# Minibinder variants against Tissierellia uridine kinase

The target was uridine kinase from Tissierellia.

Target sequence: MLITLDGFSGSGKSTLAKKLEREIPGIRVIKADDFFYQRGEKRDKRAGNFNVRRFIKEVTPQIKRGSGFFIRAYDCRSGKFFKKWIPEGNITILEGSYTSTPSLDSYRDLGFFVNCDRREREIRVKSREGDNYLNFLNRWFKDEYNFEIKFRTYKNSIIVNNYNELRDYICGEKLLKIKNLQVR

Starting binder sequence: MSPAERFVRDVKDHYLIRIGRILRRFRRLVRRRGASPALARRFRGELESARRRARRMFAMMRANGSNPAPEAAEVDRALAAAFAEVDRAGGLR

Predicted complex (target, then binder):
């Protein structure tokens, strides 16, 4: 099962995904950031900086098996690829901006968008980026917002406001199994 | 509304939106490029994938004690209309 968790920078989506992976057996997380384009690569205009074609080719066949596998993660800061182990799991969460791309419609089982107030997102980005936060806001917030407008990703996604709502949706599929232990 | 009832509704709406997005993209490409069997086969494949995934989700809900039959029927009607439009455009032969 492939679930996408989208949201604007600073929305806390990475923290929510890590918490799900830690607390719920069978959940594994893949970061869209590990699939950013290298400099000079031809981009899929329907996926922002996310190399959705590489994700489809290298990852989607593997997630069907449920077993652990290696990915080729791209570190955009060093410009290098490295192997990253993705453990076994029944539910794969692809976390990151642009993951609501229409290019994943044939592979996505459910798509979520983390709702977060802009002021809260700006505070988190400032804390993270320090002196460079204004440049980050002017570039990445604009790009993410333009993508959302173009593809209506907020309107087209299941909206979650916090961890408990996201957990309840994800475990809503598993909650019927957890809530009724004899259903197994 | 119970969490299970909300989940069934939200999954139904998510797939209705996806089908609508597939169909709007198909219509746009037909306007720009004209209809063709190749274009119809491509978008039929996208609709088939959406159908398979929606049916899997509704089957899991049934196995867990929910009754998603009204919601499943809503998605099936949208799929039937979308398949008919895509097949008609591609079958202009």
């Amino acid at each position: 099962m492939l679930i996408t968790l989208d949201g604007f920078s600073g929305s806390g989506k990475s923290t929510l995904a890590k918490k799900l992976e830690r607390e719920i057996p069978g959940i594994r997380v893949i970061k869209a950031d590990d699939f950013f384009y290298q400099r000079g690569e031809k981009r899929d205009k329907r996926a922002g900086n996310f190399n959705v074609r590489r994700f489809i080719k290298e990852v989607t066949p593997q997630i069907k098996r449920g077993s652990g596998f290696f990915i080729r993660a791209y570190d955009c800061r060093s410009g290098k690829f490295f192997k990253k182990w993705i453990p076994e799991g029944n539910i794969t969460i692809l976390e990151g901006s642009y993951t609501s791309t229409p290019s994943l419609d044939s592979y996505r089982d459910l798509g979520f968008f983390v709702n977060c107030d802009r002021r809260e997102r700006e505070i988190r980005v400032k804390s993270r980026e320090g002196d460079n936060y204004l440049n980050f806001l002017n570039r990445w917030f604009k790009d993410e917002y333009n993508f959302e407008i173009k593809f209506r990703t907020y309107k087209n996604s299941i909206i979650v406001n916090n961890y408990n709502e996201l957990r309840d949706y994800i475990c809503g599929e598993k909650l019927l199994k957890i809530k009724n232990l004899q259903v197994r | 509304m119970s969490p299970a009832e909300r989940f069934v509704r939200d999954v139904k709406d998510h797939y209705l939106i996806r089908i609508g997005r597939i169909l709007r993209r198909f219509r746009r490409l037909v306007r720009r490029r004209g209809a063709s069997p190749a274009l119809a086969r491509r978008f039929r494949g996208e609709l088939e994938s959406a159908r398979r995934r929606a049916r899997r989700m509704f089957a899991m809900m049934r196995a867990n004690g929910s009754n998603p039959a009204p919601e499943a029927a809503e998605v099936d009607r949208a799929l039937a209309a979308a398949f008919a439009e895509v097949d008609r455009a591609g079958g202009l032969r």

All structures and binding effects described here were computed, and none should be taken as an experimental measurement.

## Step 1: R21F+N64L

In the starting binder, R21 on helix 1 formed a salt bridge with target D105, touched P102 and lay near the like-charged R108. Binder N64, on helix 2, rested against target L176 and K177. When modeled, R21F+N64L appeared to impair binding severely.

F21 found no lasting partner, while L64 lay against target K174, I178 and L181. The salt bridge from binder R56 to target D109 also disappeared. Lost charge pairing may have contributed, but the effects of the two edits could not be separated. The start remained the running best.

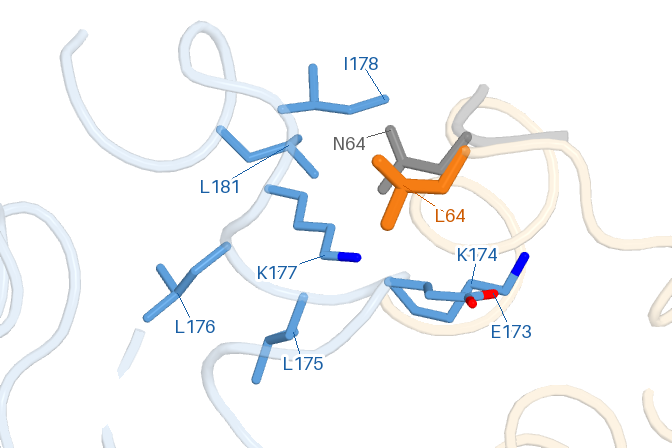
Binder edit N64L near target K174, L176, K177, I178 and L181, with the old side chain in gray, the new one in orange and target residues in blue. Here and below, any dashes link polar atoms that lie close in one sampled model; the text counts only contacts that most of the models share.

## Step 2: M57V

Binder M57, on helix 2, contacted target L110. When M57V was modeled, the complex was greatly stabilized, and this variant became the running best.

V57 touched both D109 and L110 of the target, and the binder shifted. Its R53 now leaned on target S106, and its N64 hydrogen-bonded to the backbone of target I170 and C171. The shorter, still nonpolar side chain probably let helix 2 sit more snugly.

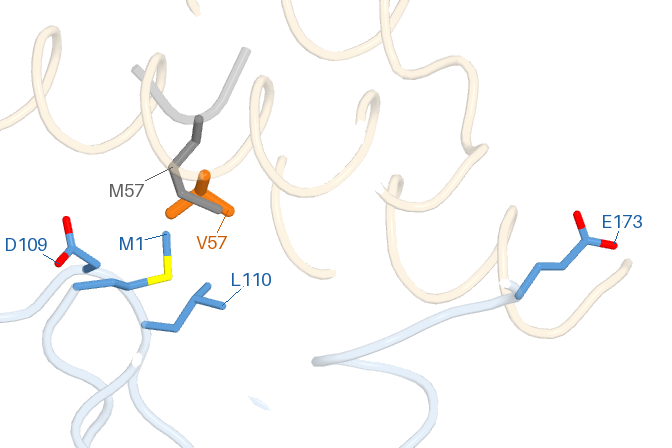
Binder edit M57V beside target D109 and L110.

## Step 3: R56M+N64T

Binder R56, on helix 2, touched target M1 and paired with D109, while binder N64 bonded to the backbone of target I170 and C171. For R56M+N64T, the model expected binding to fall, and the pair was dropped.

M56 only grazed target M1 and D109, and T64 touched target E173 without the backbone bonds. Methionine cannot form a salt bridge and threonine has less reach than asparagine, so either edit could have been responsible.

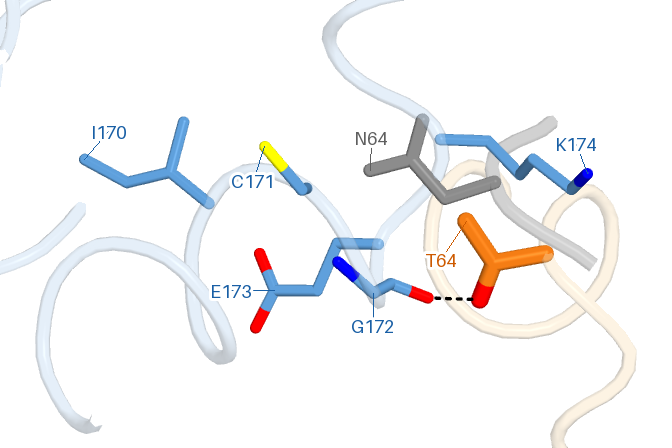
Binder edit N64T with the target stretch from I170 to K174.

## Step 4: V57D

Binder V57 sat against target D109 and L110. In the V57D variant, predicted recognition of the target was far poorer than in the running best.

The binder adopted a different pose, in which D57 hydrogen-bonded to target Y154. A carboxylate was probably unwelcome between an acidic residue and a leucine at the original site. Valine was kept.

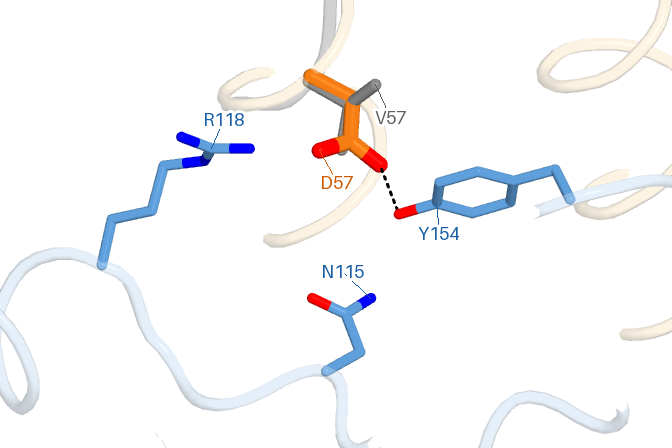
Binder edit V57D near target N115, R118 and Y154, with the old binder superimposed on the new pose.

## Step 5: R18Q

Binder R18, on helix 1, hydrogen-bonded to the backbone of target R108. The edit modeled here was R18Q, and it appeared to leave binding essentially unaffected.

Q18 made only faint contact with target D105 and N156. Binder H14 lost its backbone bonds, while binder R53 traded its bond to the backbone of target Y107 for bonds at D105 and R108. These gains and losses may have balanced out. R18 was retained.

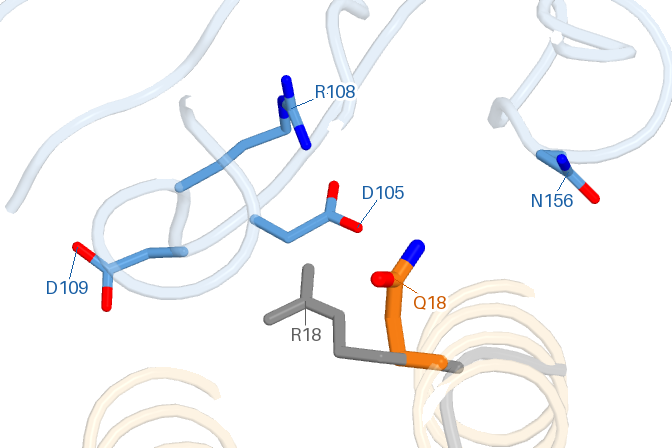
Binder edit R18Q among target D105, R108, D109 and N156.

## Step 6: H14L+V57N

Binder H14, on helix 1, lay against target L110 and I158 and bonded to the backbone of G111 and N156. Binder V57 contacted target D109 and L110. When H14L+V57N was modeled, the complex was strongly destabilized, and neither edit was kept.

L14 preserved the nonpolar contacts but could not make the hydrogen bonds. N57 touched target L110 and bonded to the backbone of D109, while binder R53 and R56 lost some contacts. A polar amide may have suited this spot less well than valine, although H14L could have shared the blame.

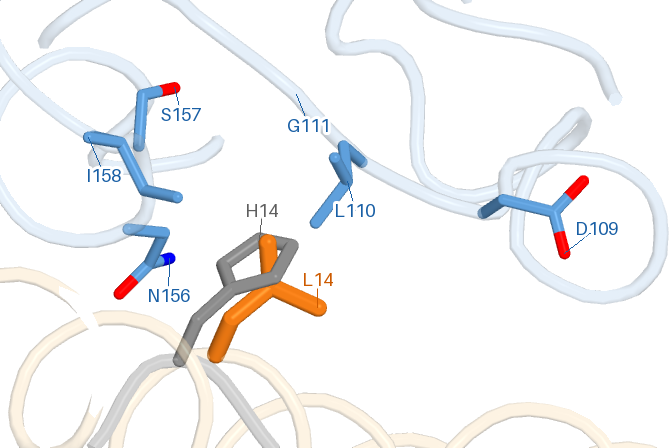
Binder edit H14L with target L110, G111, N156 and I158.

## Step 7: R6N

Binder R6, early in helix 1, only brushed target E165 and Y169. For R6N, the model expected binding to fall, so arginine stayed.

N6 had no consistent target contact, and binder N64 gained a main-chain hydrogen bond with target E173. These contacts did not explain the decline, though weaker long-range attraction to target E165 was one possibility.

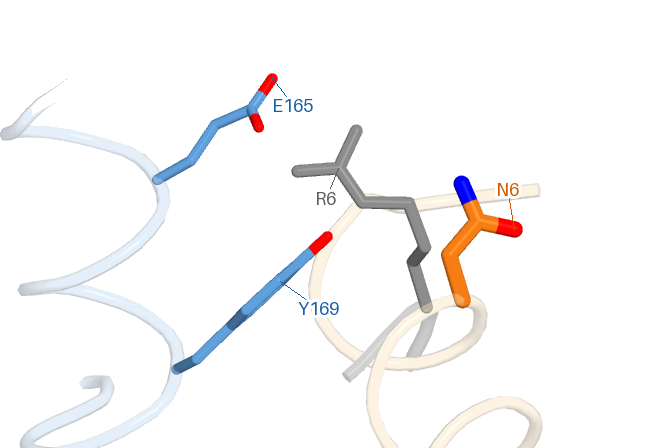
Binder edit R6N near target E165 and Y169.

## Step 8: R53M

Binder R53, on helix 2, lay along a target loop, bonding to the backbone of S106 and Y107 and forming a salt bridge with D109. In the R53M variant, predicted recognition was poorer than in the running best, which was left unchanged.

M53 still touched target S106 and D109 but made none of the polar interactions, and binder N64 lost its backbone bonds. The loop apparently needed the charged, hydrogen-bonding tip of arginine as well as its long stem.

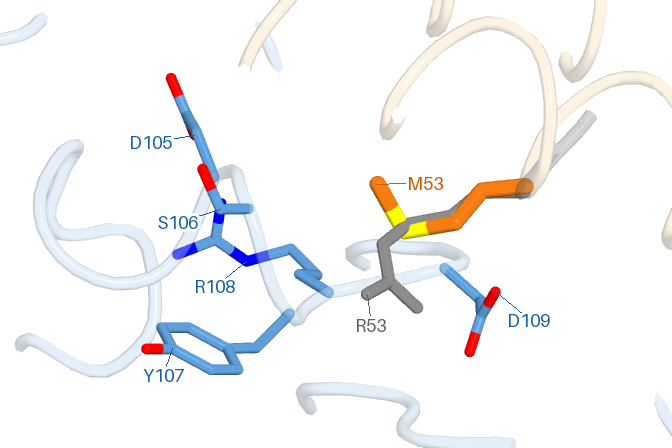
Binder edit R53M against the target stretch from D105 to D109.

## Step 9: R6D+V57R

Binder R6 lightly touched target E165 and Y169, and binder V57 was seated on target D109 and L110. Modeling R6D+V57R suggested severely impaired binding, and the pair was discarded.

The binder could not be placed reliably, so no new contacts could be read. Arginine may have been too bulky at position 57, and D6 may have been repelled by target E165.

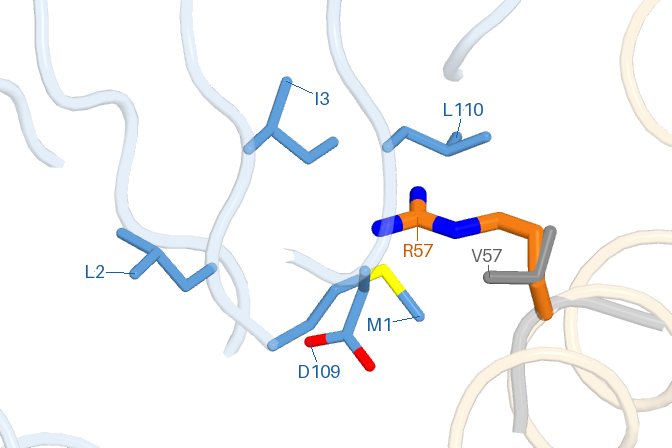
Binder edit V57R near target M1, D109 and L110, with the variant superimposed on the earlier design's pose.

## Step 10: H14F+I17R

Binder H14 touched target L110 and I158 and bonded to the backbone of G111 and N156. One helical turn along, binder I17 rested on target N156. When H14F+I17R was modeled, the complex was stabilized, and both edits entered the running best.

F14 covered target L110, G111 and I158, and R17 lay against target K155 and bonded to its backbone. Binder R6 gained a hydrogen bond to target Y169 and binder F7 reached target F112, although binder R53 and N64 gave up backbone bonds. A larger nonpolar ring, the new bond to K155, or both may have outweighed the losses.

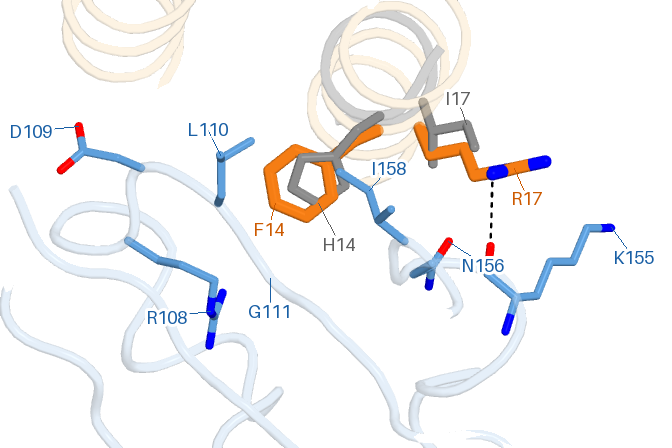
Binder edits H14F+I17R with target L110, G111, K155, N156 and I158.

## Step 11: F7R+R56N

Binder F7, on helix 1, contacted target F112 and Y169, and binder R56 paired with target D109. For F7R+R56N, the model expected binding to rise, and both edits were carried forward.

R7 stayed against target Y169 and added a salt bridge with D168, whereas N56 merely skimmed target M1. Hydrogen bonds also formed from binder R21 to target N156 and from binder N64 to the backbone of target I170. Arginine plausibly suited position 7 by combining packing with charge pairing, though neither edit was tested alone.

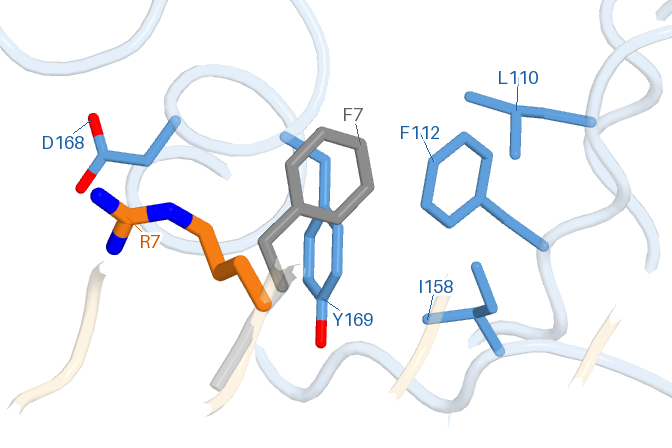
Binder edit F7R with target F112, D168 and Y169.

## Step 12: R7N+A63E

Binder R7 engaged target D168 and Y169, while A63, on binder helix 2, scarcely reached target K174. In the R7N+A63E variant, predicted recognition about equaled that of the running best, which was retained.

N7 lost the salt bridge but touched and hydrogen-bonded to target Y169, which binder V11 now also contacted. E63 had no regular partner. The added contact with the tyrosine may have offset the lost charge pair.

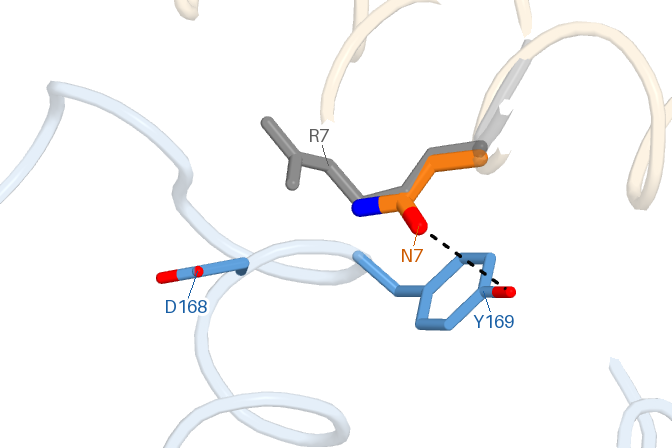
Binder edit R7N beside target D168 and Y169.

## Step 13: D10N

Binder D10, on helix 1, touched target Y169 and hydrogen-bonded to it. In the model, D10N appeared to leave binding about the same, and it was not adopted.

N10 made the same interactions, and binder V11 gained contact with target Y169. The negative charge therefore seemed dispensable here.

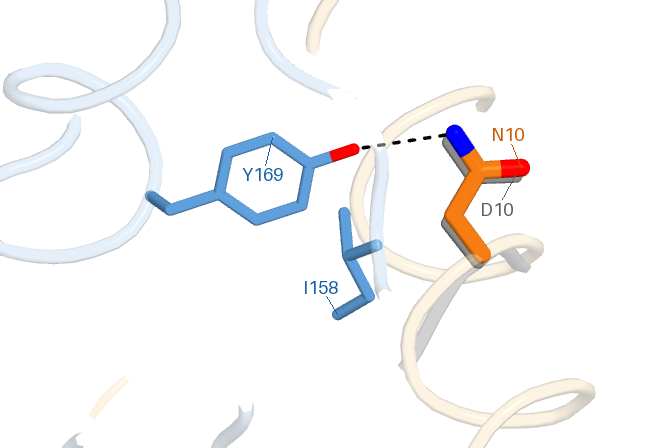
Binder edit D10N with target I158 and Y169.

## Step 14: R21L+N56K

Binder R21 paired with target D105 and bonded to N156, while binder N56 was in marginal contact with target M1. When R21L+N56K was modeled, the stability of the complex was largely unaffected, and the running best stood.

L21 hardly reached target N156, but K56 touched target M1 and restored a salt bridge with D109. Binder R7 also paired with target E173, while binder S49 and R53 lost some loop contacts. The new salt bridges may have compensated for these losses.

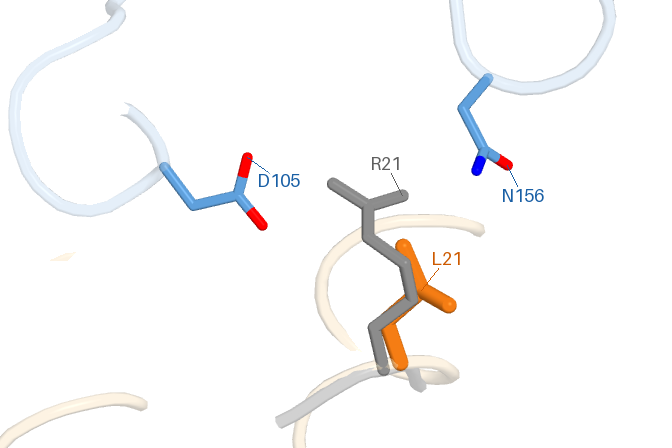
Binder edit R21L near target D105 and N156.

## Step 15: D10T+S49N

Binder D10 hydrogen-bonded to target Y169, and S49, on binder helix 2, bonded to the backbone of target S106. For D10T+S49N, the model expected binding to hold, and neither edit was carried forward.

T10 exchanged its hydrogen bond for contact with target I158 while still touching Y169, and N49 kept the bond to target S106. Both positions seemed to tolerate another small polar side chain.

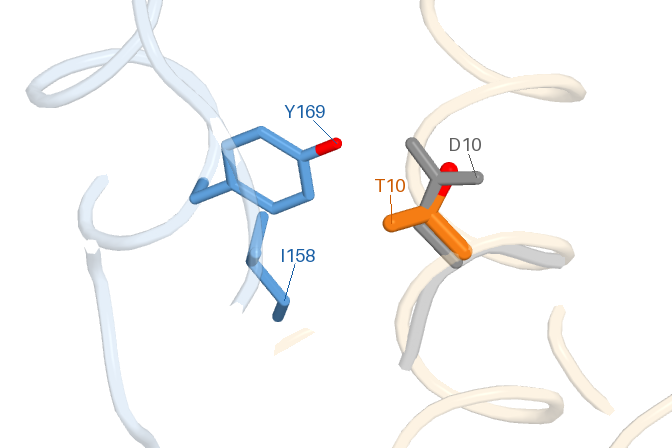
Binder edit D10T beside target I158 and Y169.

## Step 16: R7E+F14M

Binder R7 paired with target D168 and lay on Y169, and binder F14 covered target L110, G111 and I158. In the R7E+F14M variant, predicted recognition was far poorer than in the running best, and the pair was rejected.

No dependable binding arrangement emerged. Glutamate may have been repelled by target D168, and flexible methionine may have replaced the flat ring poorly, but their shares were unknown.

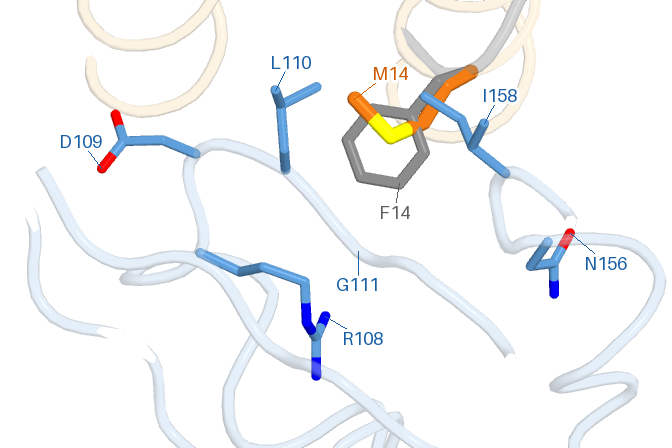
Binder edit F14M near target L110, G111 and I158, with the variant overlaid on the earlier design's pose.

## The best design and what the predictions favored

The best design overall carried F7R+H14F+I17R+R56N+M57V. It was predicted to bind far better than the start, with a confidently modeled interface.

Final binder sequence: MSPAERRVRDVKDFYLRRIGRILRRFRRLVRRRGASPALARRFRGELESARRRARNVFAMMRANGSNPAPEAAEVDRALAAAFAEVDRAGGLR

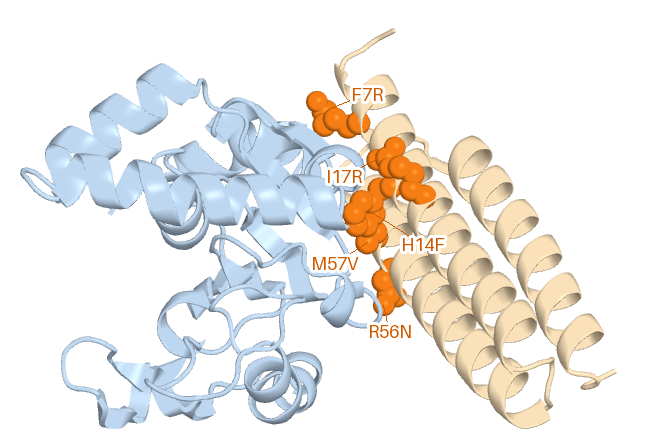
The whole final complex, with the target in pale blue, the binder in pale orange and side chains that differ from the start as orange spheres.

The predictions favored a nonpolar center around target L110, formed by binder V11, F14 and V57. A compact hydrophobic residue at position 57 had the clearest support, since M57V helped on its own. Phenylalanine at 14 was favored together with arginine at 17, which reached the backbone of target K155.

Around this center, the predictions favored side chains that paired with acidic residues or bonded to exposed backbone. Binder R53 did both, at target S106, Y107 and D109. Binder R7 and R21 paired with target D168 and D105, respectively, while binder Y15, R18, S49 and N64 bonded to the target's backbone. Binder positions 10, 18 and 49 accepted other polar residues, and the salt bridges from 7, 21 and 56 could each be given up in variants that gained contacts elsewhere.

The predictions argued against aspartate at binder position 57, methionine at 53 and asparagine at 6. Paired edits also cautioned, less directly, against polar or bulky residues at 57, glutamate at 7, leucine or methionine at 14, phenylalanine at 21, and replacing the asparagine at 64.